# Fitting a Nanobody to a Charged Surface of Glucokinase

A protein surface rich in arginine, lysine and carboxylates poses a difficult chemical problem. Its side chains are well solvated, and a binder must repay the cost of displacing their water with complementary charges, hydrogen bonds or buried nonpolar area. The site considered here, formed by helices and loops of glucokinase (glk) from Thermotoga maritima, is such a surface. All structures and binding effects described are computed, and none has been measured.

Target sequence: MPKLKLIGVDLGGTTFSVGLVSEDGKILKKVTRDTLVENGKEDVIRRIAETILEVSDGEEAPYVGIGSPGSIDRENGIVRFSPNFPDWHNVPLTDELAKRTGKKVFLENDANAFVLGEKWFGAGRGHDHIVALTLGTGIGGGVVTHGYLLTGRDGIGAELGHVVVEPNGPMCNCGTRGCLEAVASATAIRRFLREGYKKYHSSLVYKLAGSPEKADAKHLFDAARQGDRFALMIRDRVVDALARAVAGYIHIFNPEIVIIGGGISRAGEILFGPLREKVVDYIMPSFVGTYEVVASPLVEDAGILGAASIIKERIGG

Starting nanobody sequence: EVQLVESGGGLVQPGGSLRLSCAASGFTFSWYDMYWVRQAPGKGLEWVSEISWDSGYTKYPDSVKGRFTISRDNAKNTLYLQMNSLRPEDTAVYYCARESYDESSGEYTFDYRGQGTLVTVSS

Predicted complex (target, then binder):
């Protein structure tokens, strides 16, 4: 029997991408378009539907998975609200797309889609107990336990980026202080580098970046590899924050694997070596040797693959 | 809670020495530059010394340079000030402070929390 193709939609505030994905996770075709939120929700939905039909033309692809930012009702396929889509209030996204495409459409939050992508196509394959983090502008997370996505009572569980790791630490956009996101995100790193320039302008970080305004995580880790003392200090702060959070997840979820994706994960062993060592400092001895901490293999494809994996999760396989 | 607890003050004659200590808790001490500041009776706060997180540099105003030495022990979360050749004008309440950055002004500020330790220099 011919194997069905999967359609993954990675919905963002600036762009959306639609991918045709083989059952084993190869992206066969990909189209990216501007979201154009300012044109209104009907235009956005229409353009997503047109792109789905374009990508799947001539293919047996009856199912669509959508990863969306914001608060969702996954049972009914509704986007309750999203900061990326200010005019979207209880939008019946899956029904609207089903009408326009003739396909069955499934919806999930984008961070939860990430852990599903790892489960079905990434480093989580063959594991029933997975913790995943994506380290980007913010920090998203997701959990699979006993083979199932953890969603919590109201569907909003697993906000892993908002565990407090630095009491009295930096202000987080969520309104509290010292969240993992406020210390270990790309945004947090840029802030530390801008704040440090006045006193540490001779650091290699700023020479590599060309200016404090352009200094980011790439420059930080490149300078840290070369032994820059200021870069190593910030790297150590990021590592400590991640280690405290990961130790907490290990204690709570007893995972087989902790997967870290997003742009910061591209740092490699300058990040992961010290992280693995530091996690041991924060866990009970009974957990030593029970988990692995790895970089996500999905890289740029994580959004589309995460979205496509929603189909595999909902259909049972 | 960030806590900074100063000790080691007392009464000393001109030309004498004292060593101040500051015990830090509630934050990761080794990630912050630290200061000593003082407040003489009826006067405002005066910066007295600065040390970087790794002790890689220290800084002093001319009024204390050569007489005072700041140091830190990151393993013990403790900041020190060795004060030698003390003068009556060094009489003040001494505070340790954590570096804080004010985004709106672009200025570093002194985040001090303790009651300080009184140093009195008189014959």
């Amino acid at each position: 029997m011919p194997k069905l193709k999967l359609i993954g939609v990675d919905l963002g505030g600036t762009t959306f991408s639609v991918g045709l994905v083989s059952e084993d996770g190869k992206i066969l075709k990909k189209v990216t378009r501007d979201t154009l939120v300012e044109n209104g929700k009907e235009d956005v939905i229409r353009r997503i539907a047109e792109t789905i039909l374009e990508v799947s033309d001539g293919e047996e692809a009856p199912y669509v998975g959508i990863g969306s930012p914001g608060s969702i009702d996954r049972e009914n396929g509704i986007v309750r609200f999203s900061p990326n889509f200010p005019d979207w209030h209880n939008v019946p996204l899956t029904d609207e797309l089903a009408k326009r495409t003739g396909k069955k459409v499934f919806l999930e939050n984008d961070a939860n889609a990430f852990v599903l992508g790892e489960k079905w196509f990434g480093a989580g394959r063959g594991h029933d107990h997975i913790v995943a983090l994506t380290l980007g502008t913010g920090i998203g997370g997701g959990v699979v336990t006993h083979g199932y996505l953890l969603t919590g009572r109201d569907g909003i569980g697993a906000e892993l980026g908002h565990v407090v790791v630095e009491p009295n630490g930096p202000m987080c956009n969520c309104g509290t202080r010292g969240c993992l996101e406020a210390v270990a995100s790309a945004t947090a790193i840029r802030r530390f580098l801008r704040e440090g320039y006045k006193k540490y302008h001779s650091s290699l970080v700023y020479k590599l970046a060309g200016s404090p305004e352009k200094a980011d995580a790439k420059h930080l880790f490149d300078a840290a590899r070369q032994g820059d003392r200021f870069a190593l200090m910030i790297r150590d702060r990021v590592v400590d924050a991640l280690a405290r959070a990961v130790a907490g997840y290990i204690h709570i979820f007893n995972p087989e694997i902790v997967i870290i994706g997003g742009g910061i994960s591209r740092a490699g062993e300058i990040l992961f070596g010290p992280l693995r060592e530091k996690v041991v400092d924060y866990i009970m001895p009974s957990f030593v040797g029970t988990y692995e901490v790895v970089a996500s293999p999905l890289v740029e494809d994580a959004g589309i693959l995460g979205a496509a994996s929603i189909i595999k999760e909902r259909i049972g396989g | 809670e960030v806590q900074l607890v100063e000790s080691g003050g007392g009464l000393v004659q001109p030309g004498g020495s004292l060593r101040l200590s500051c015990a830090a808790s509630g934050f990761t001490f080794s990630w912050y530059d630290m200061y000593w500041v003082r407040q003489a009776p009826g006067k405002g706060l005066e910066w007295v010394s600065e040390i970087s997180w790794d002790s890689g540099y220290t800084k002093y105003p001319d009024s204390v340079k050569g007489r005072f030495t700041i140091s830190r022990d990151n393993a013990k979360n403790t900041l020190y000030l060795q004060m030698n050749s003390l003068r009556p004008e060094d009489t003040a309440v001494y505070y340790c402070a954590r570096e804080s950055y004010d985004e709106s002004s672009g200025e570093y500020t002194f985040d001090y929390r303790g009651q300080g330790t009184l140093v009195t220099v008189s014959s």

Residues are numbered sequentially along each chain, without an antibody numbering scheme, and belong to the nanobody unless attributed to the target. Each design is made from, and compared with, the best design so far, called the parent.

## 1. S30R/W53I/S100W

The first design changes S30 in CDR1, W53 in CDR2 and S100 in CDR3. Their original contacts are unknown, because the starting nanobody cannot be placed reliably on the target. For this variant, the predicted strength of binding grows greatly, and it becomes the parent.

I53 lies against target M233 and W100 against target R177, while R30 sits near the like charge of target K278. The new packing plausibly helps to define the pose, although no mutation can be credited individually.

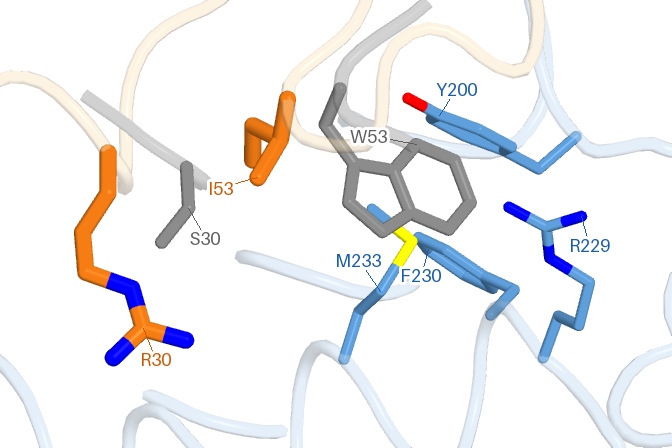
W53I and S30R with target Y200, R229, F230 and M233, showing old side chains in gray, new ones in orange and target residues in blue. Here and below, any dashes link polar atoms that lie close in one sampled model; the discussion ignores those that don't recur across predictions.

## 2. K59E/W100D

K59 in CDR2 has no stable partner on the target, whereas W100 rests on target R177. Making both acidic leaves the predicted interaction essentially alone, and the parent is kept.

Neither new residue makes a lasting contact, and binder R98 now lies near the positive charge of target R177. The tryptophan packing appears dispensable, unless the added negative charge compensates for its loss.

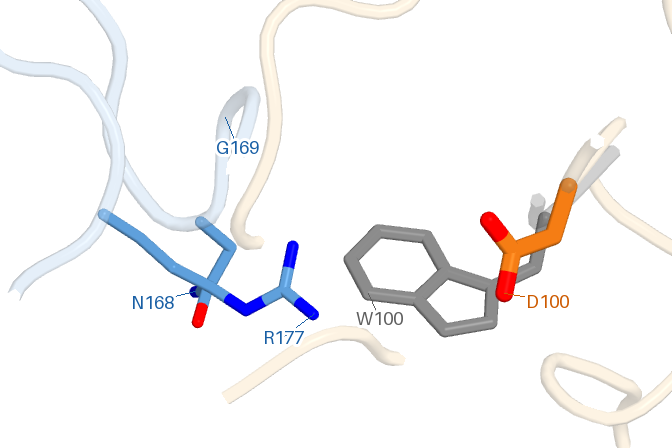
W100D with target N168, G169 and R177.

## 3. S55E/W100D/Y101W

The same replacement of W100 is combined with mutations of S55, a CDR2 residue without steady contacts, and Y101, which grazes target E195. This is probably a neutral change for predicted binding, and it is not carried forward.

W101 packs against target E195 and K198, but D100 only brushes target R177. Like charges also approach, with binder R98 near target R177 and binder E103 near target E195. Gains and losses may cancel.

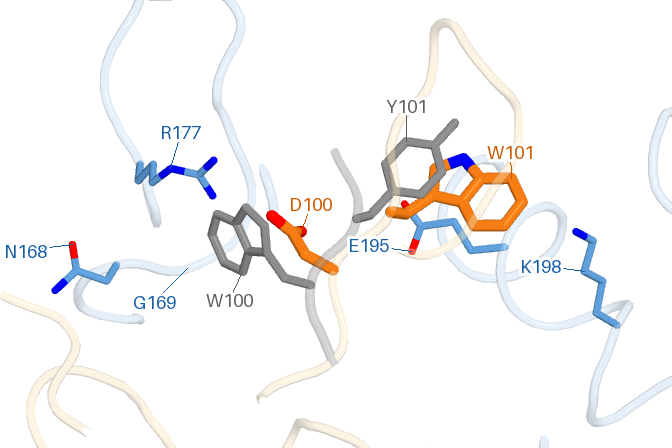
Y101W and W100D with target N168, R177, E195 and K198.

## 4. Y57E/W100D/E103Y

In the parent, Y57 of CDR2 leans on target K199, W100 covers target R177, and E103 of CDR3 lightly touches target M171 and R177. Computed affinity worsens slightly, so the parent stands.

E57 forms a salt bridge with target R229, and Y103 packs against target R191 and E195, hydrogen bonding to the latter. D100 has no steady partner. The new interactions apparently fall short of repaying the lost aromatic packing.

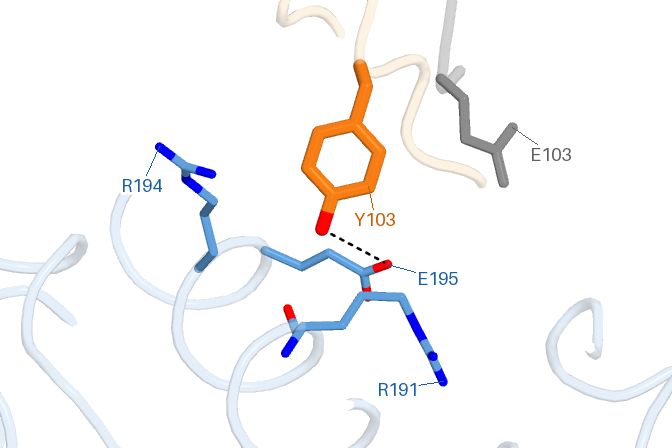
E103Y with target R191, R194 and E195, the parent overlaid on the new pose.

## 5. W31D/R98H/E99W

W31 in CDR1 lies across target D236, R237 and D240. In CDR3, R98 hydrogen bonds to the backbone of target N168, and E99 pairs with target K199. The variant is predicted to be a far worse binder and is discarded.

It can no longer be placed with confidence. At least one of these residues probably anchors the complex, but packing, a hydrogen bond and a salt bridge are removed together, so their shares cannot be separated.

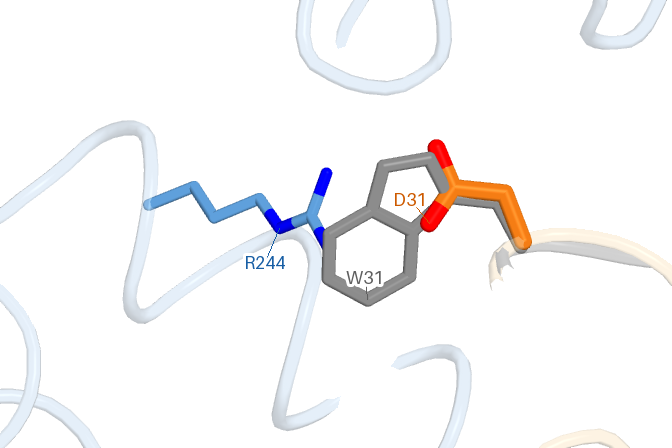
W31D with target R244, the parent overlaid on the new pose.

## 6. Y57E/W100Y

This design again replaces Y57, which contacts target K199, and puts a smaller aromatic in place of W100 beside target R177. The modelled strength of binding shrinks slightly, and the parent remains.

E57 keeps only marginal contact with target K199, and Y100 finds no stable partner. Both designs containing Y57E fall slightly behind, whereas losing W100 is tolerated elsewhere, which suggests a modest preference for tyrosine at position 57.

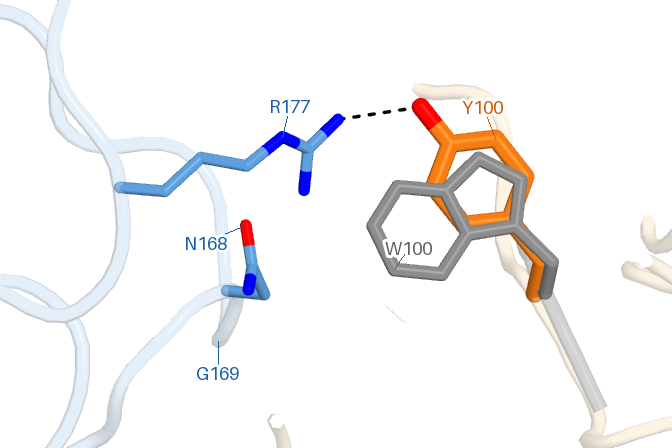
W100Y with target N168, G169 and R177.

## 7. T28I/I53V/W100E

T28 in CDR1 just reaches target E166 and P167, while I53 and W100 rest on target M233 and R177, respectively. Together the mutations strengthen the predicted interaction, and this design becomes the parent.

I28 now packs against target E166 and P167, V53 keeps the methionine contact, and E100 forms a salt bridge with target R177. Binder Y32 gains a hydrogen bond to target R237, although binder R30 and R98 approach target R244 and R177, respectively. Nonpolar contact with the proline and charge pairing with the arginine are both plausible contributors, but neither is isolated.

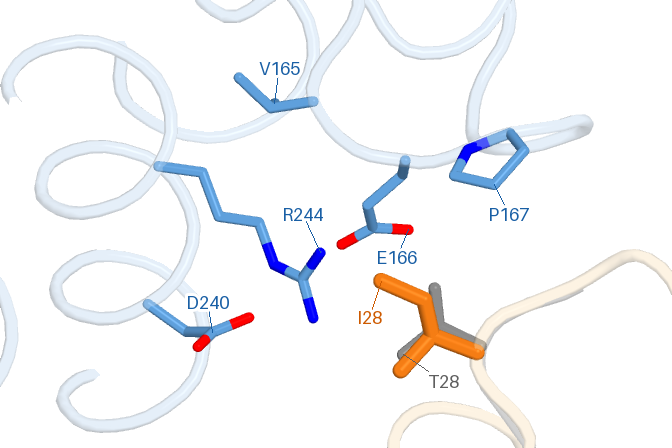
T28I with target V165, E166, P167, D240 and R244.

## 8. V53M/K59E/S105T/Y112V

V53 contacts target M233, K59 and the CDR3 residue S105 lack steady partners, and Y112, at the end of CDR3, grazes target R177. The change is predicted to be roughly neutral, and the parent is retained.

M53 stays on target M233, and the other new residues make no lasting contact. Binder Y108 gains packing with target E195 and K198, and binder E1 a backbone hydrogen bond to target N168. These gains may be offset as binder Y35 and Y57 lose their hold on target K199.

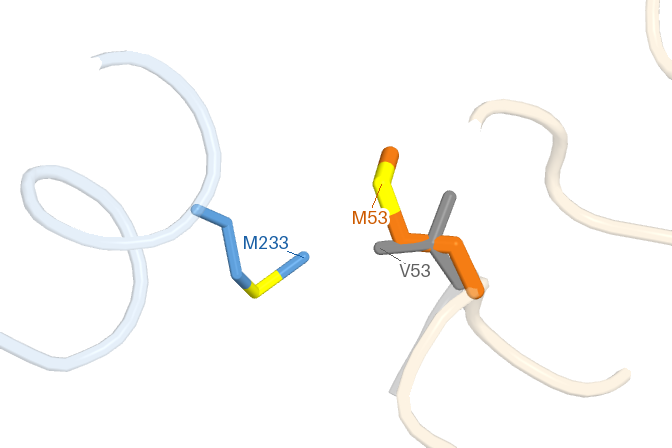
V53M with target M233.

## 9. V53I/K59E/Y112H

Here V53, against target M233, returns to isoleucine, the unengaged K59 reverses charge, and histidine replaces Y112 at the edge of target R177. Predicted affinity is maintained, and the parent is unchanged.

I53 packs on the same methionine, while E59 and H112 have no stable contacts. Binder Y108 gains target K198, but binder E50 and Y57 lose their interactions with target K199. Either branched side chain seems acceptable at position 53.

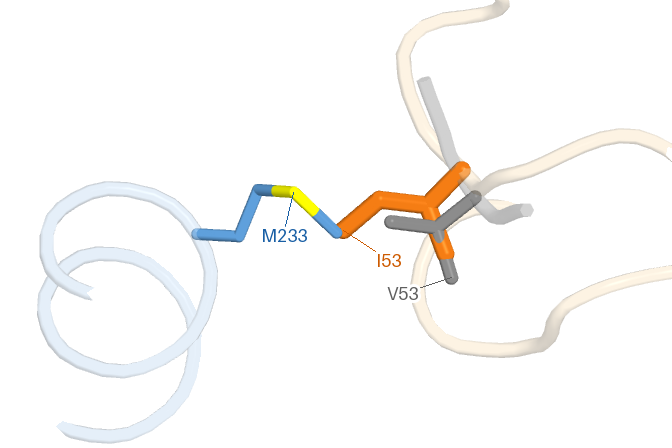
V53I with target M233.

## 10. V53H/E100D

The parent holds V53 against target M233 and pairs E100 with target R177. For this variant, the predicted strength of binding shrinks sharply, and it is set aside.

H53 contacts target Y200 and M233, and D100 preserves the salt bridge, so the contacts alone do not explain the loss. One possibility is the cost of desolvating a polar imidazole in a nonpolar patch, although the shorter acid may also contribute.

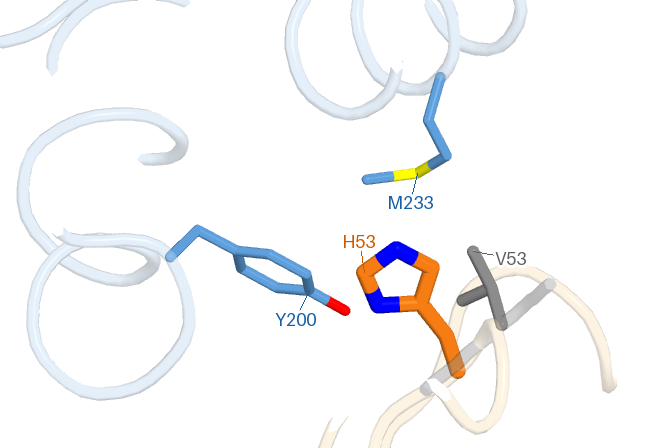
V53H with target Y200 and M233.

## 11. V53T/E100D/G106D

The residues facing target M233 and R177 change again, together with G106, a CDR3 residue without steady contacts. These mutations probably weaken the predicted interaction and are not kept.

T53 still meets target M233, D100 hardly reaches target R177, and D106 has no partner. Binder E103 loses a salt bridge with target R194, while binder D54 and Y108 gain contacts with target R229 and K198, respectively. Threonine resembles valine in shape but carries a hydroxyl, so polarity at position 53 may again be unfavorable. E100D, shared with design 10, is an alternative explanation.

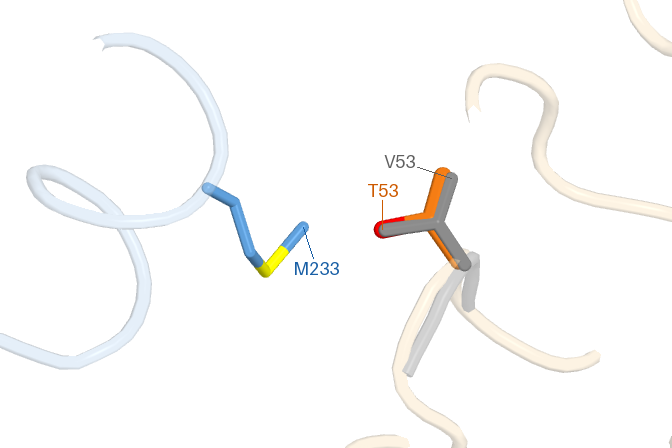
V53T with target M233.

## 12. V53M/K59E/Y112V

This design repeats design 8 without S105T, altering V53 on target M233, the unengaged K59, and Y112 near target R177. It is predicted to be a slightly better binder and becomes the parent.

M53 packs against target M233, E59 and V112 have no steady partners, and binder Y108 gains target K198. The salt bridges from E100 to target R177 and from E103 to target R194 are lost, so neither appears essential. Flexible methionine may fit its patch well, and K59E may suit the generally basic site. The small difference from design 8 hints that serine is preferable at position 105, though no direct contact explains this.

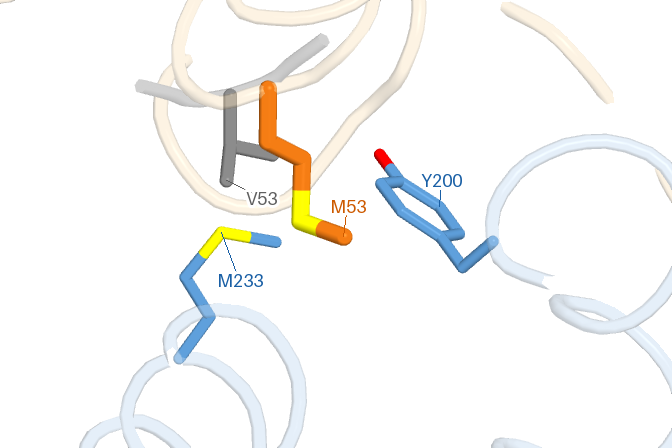
V53M with target Y200 and M233.

## 13. G26V/Y101R

G26 in CDR1 hydrogen bonds through its backbone to target N168, and Y101 rests on target E195. Computed affinity worsens slightly, and the parent is kept.

V26 preserves the backbone bond. R101 forms a salt bridge with target E195 but also presses against the positively charged target R191, which loses its packing with binder E103. Repulsion may outweigh the new ion pair, although a cost of replacing glycine cannot be excluded.

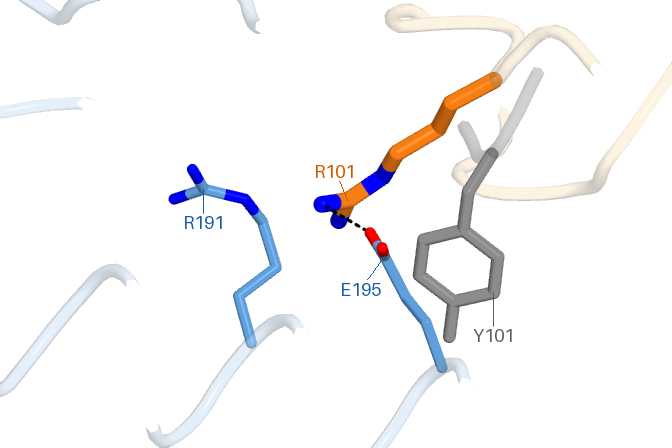
Y101R with target R191 and E195.

## 14. M53L/V112H

M53 lies against target M233, while V112 makes no persistent contact. The expected strength of binding shrinks slightly, so neither mutation is adopted.

L53 maintains the methionine contact and H112 remains unengaged, while binder E103 trades packing on target R191 for a salt bridge with target R194. Leucine may fit less closely than unbranched methionine, but the contacts offer no clear cause.

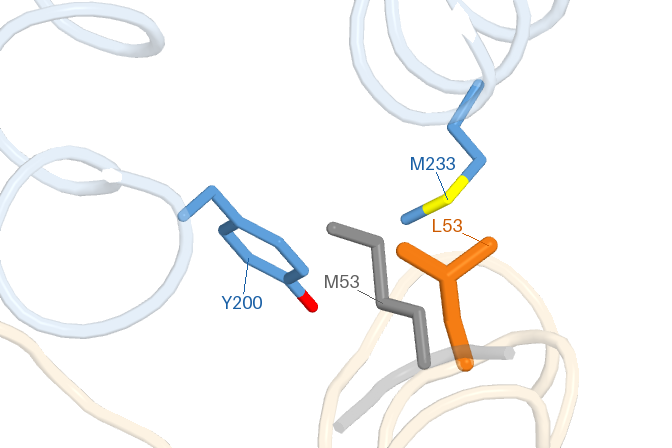
M53L with target Y200 and M233.

## The resulting interface

The best design overall is design 12, which carries T28I/S30R/W53M/K59E/S100E/Y112V. Its interface is modelled with confidence, and it is predicted to bind far better than the starting nanobody.

Final sequence: EVQLVESGGGLVQPGGSLRLSCAASGFIFRWYDMYWVRQAPGKGLEWVSEISMDSGYTEYPDSVKGRFTISRDNAKNTLYLQMNSLRPEDTAVYYCAREEYDESSGEYTFDVRGQGTLVTVSS

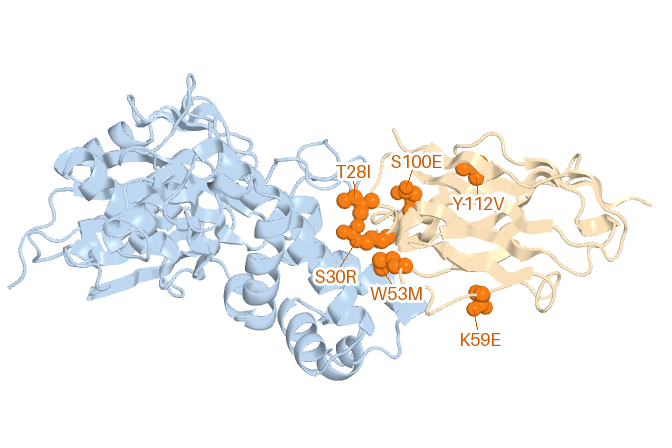
The final complex, with the target in pale blue, the binder in pale orange and side chains that differ from the start as orange spheres.

The predictions favor a binder that covers the site's nonpolar patches and meets its basic residues with carboxylates. In CDR1, this means an aliphatic I28 against target E166 and P167, and an aromatic W31 across target D236, R237 and D240. Alongside them, R30 pairs with target D240 and Y32 hydrogen bonds to target R237. In CDR2, position 53 suits a nonpolar side chain against target M233, with methionine in the best design and valine or isoleucine also serviceable.

Target K199 is surrounded by binder D33, E50 and E99 and flanked by the ring of Y57, while binder D54 pairs with target R229. In CDR3, R98 holds the backbone of target N168, and the aromatic Y101 and Y108 meet target E195 and K198. Position 100 accommodates glutamate without needing a persistent salt bridge.

The predictions disfavor replacing W31, R98 and E99 together. More tentatively, because other mutations accompany each, they disfavor polar residues at position 53, glutamate at position 57, and arginine at position 101 beside target R191. On this surface, an added salt bridge does not by itself signal better predicted binding.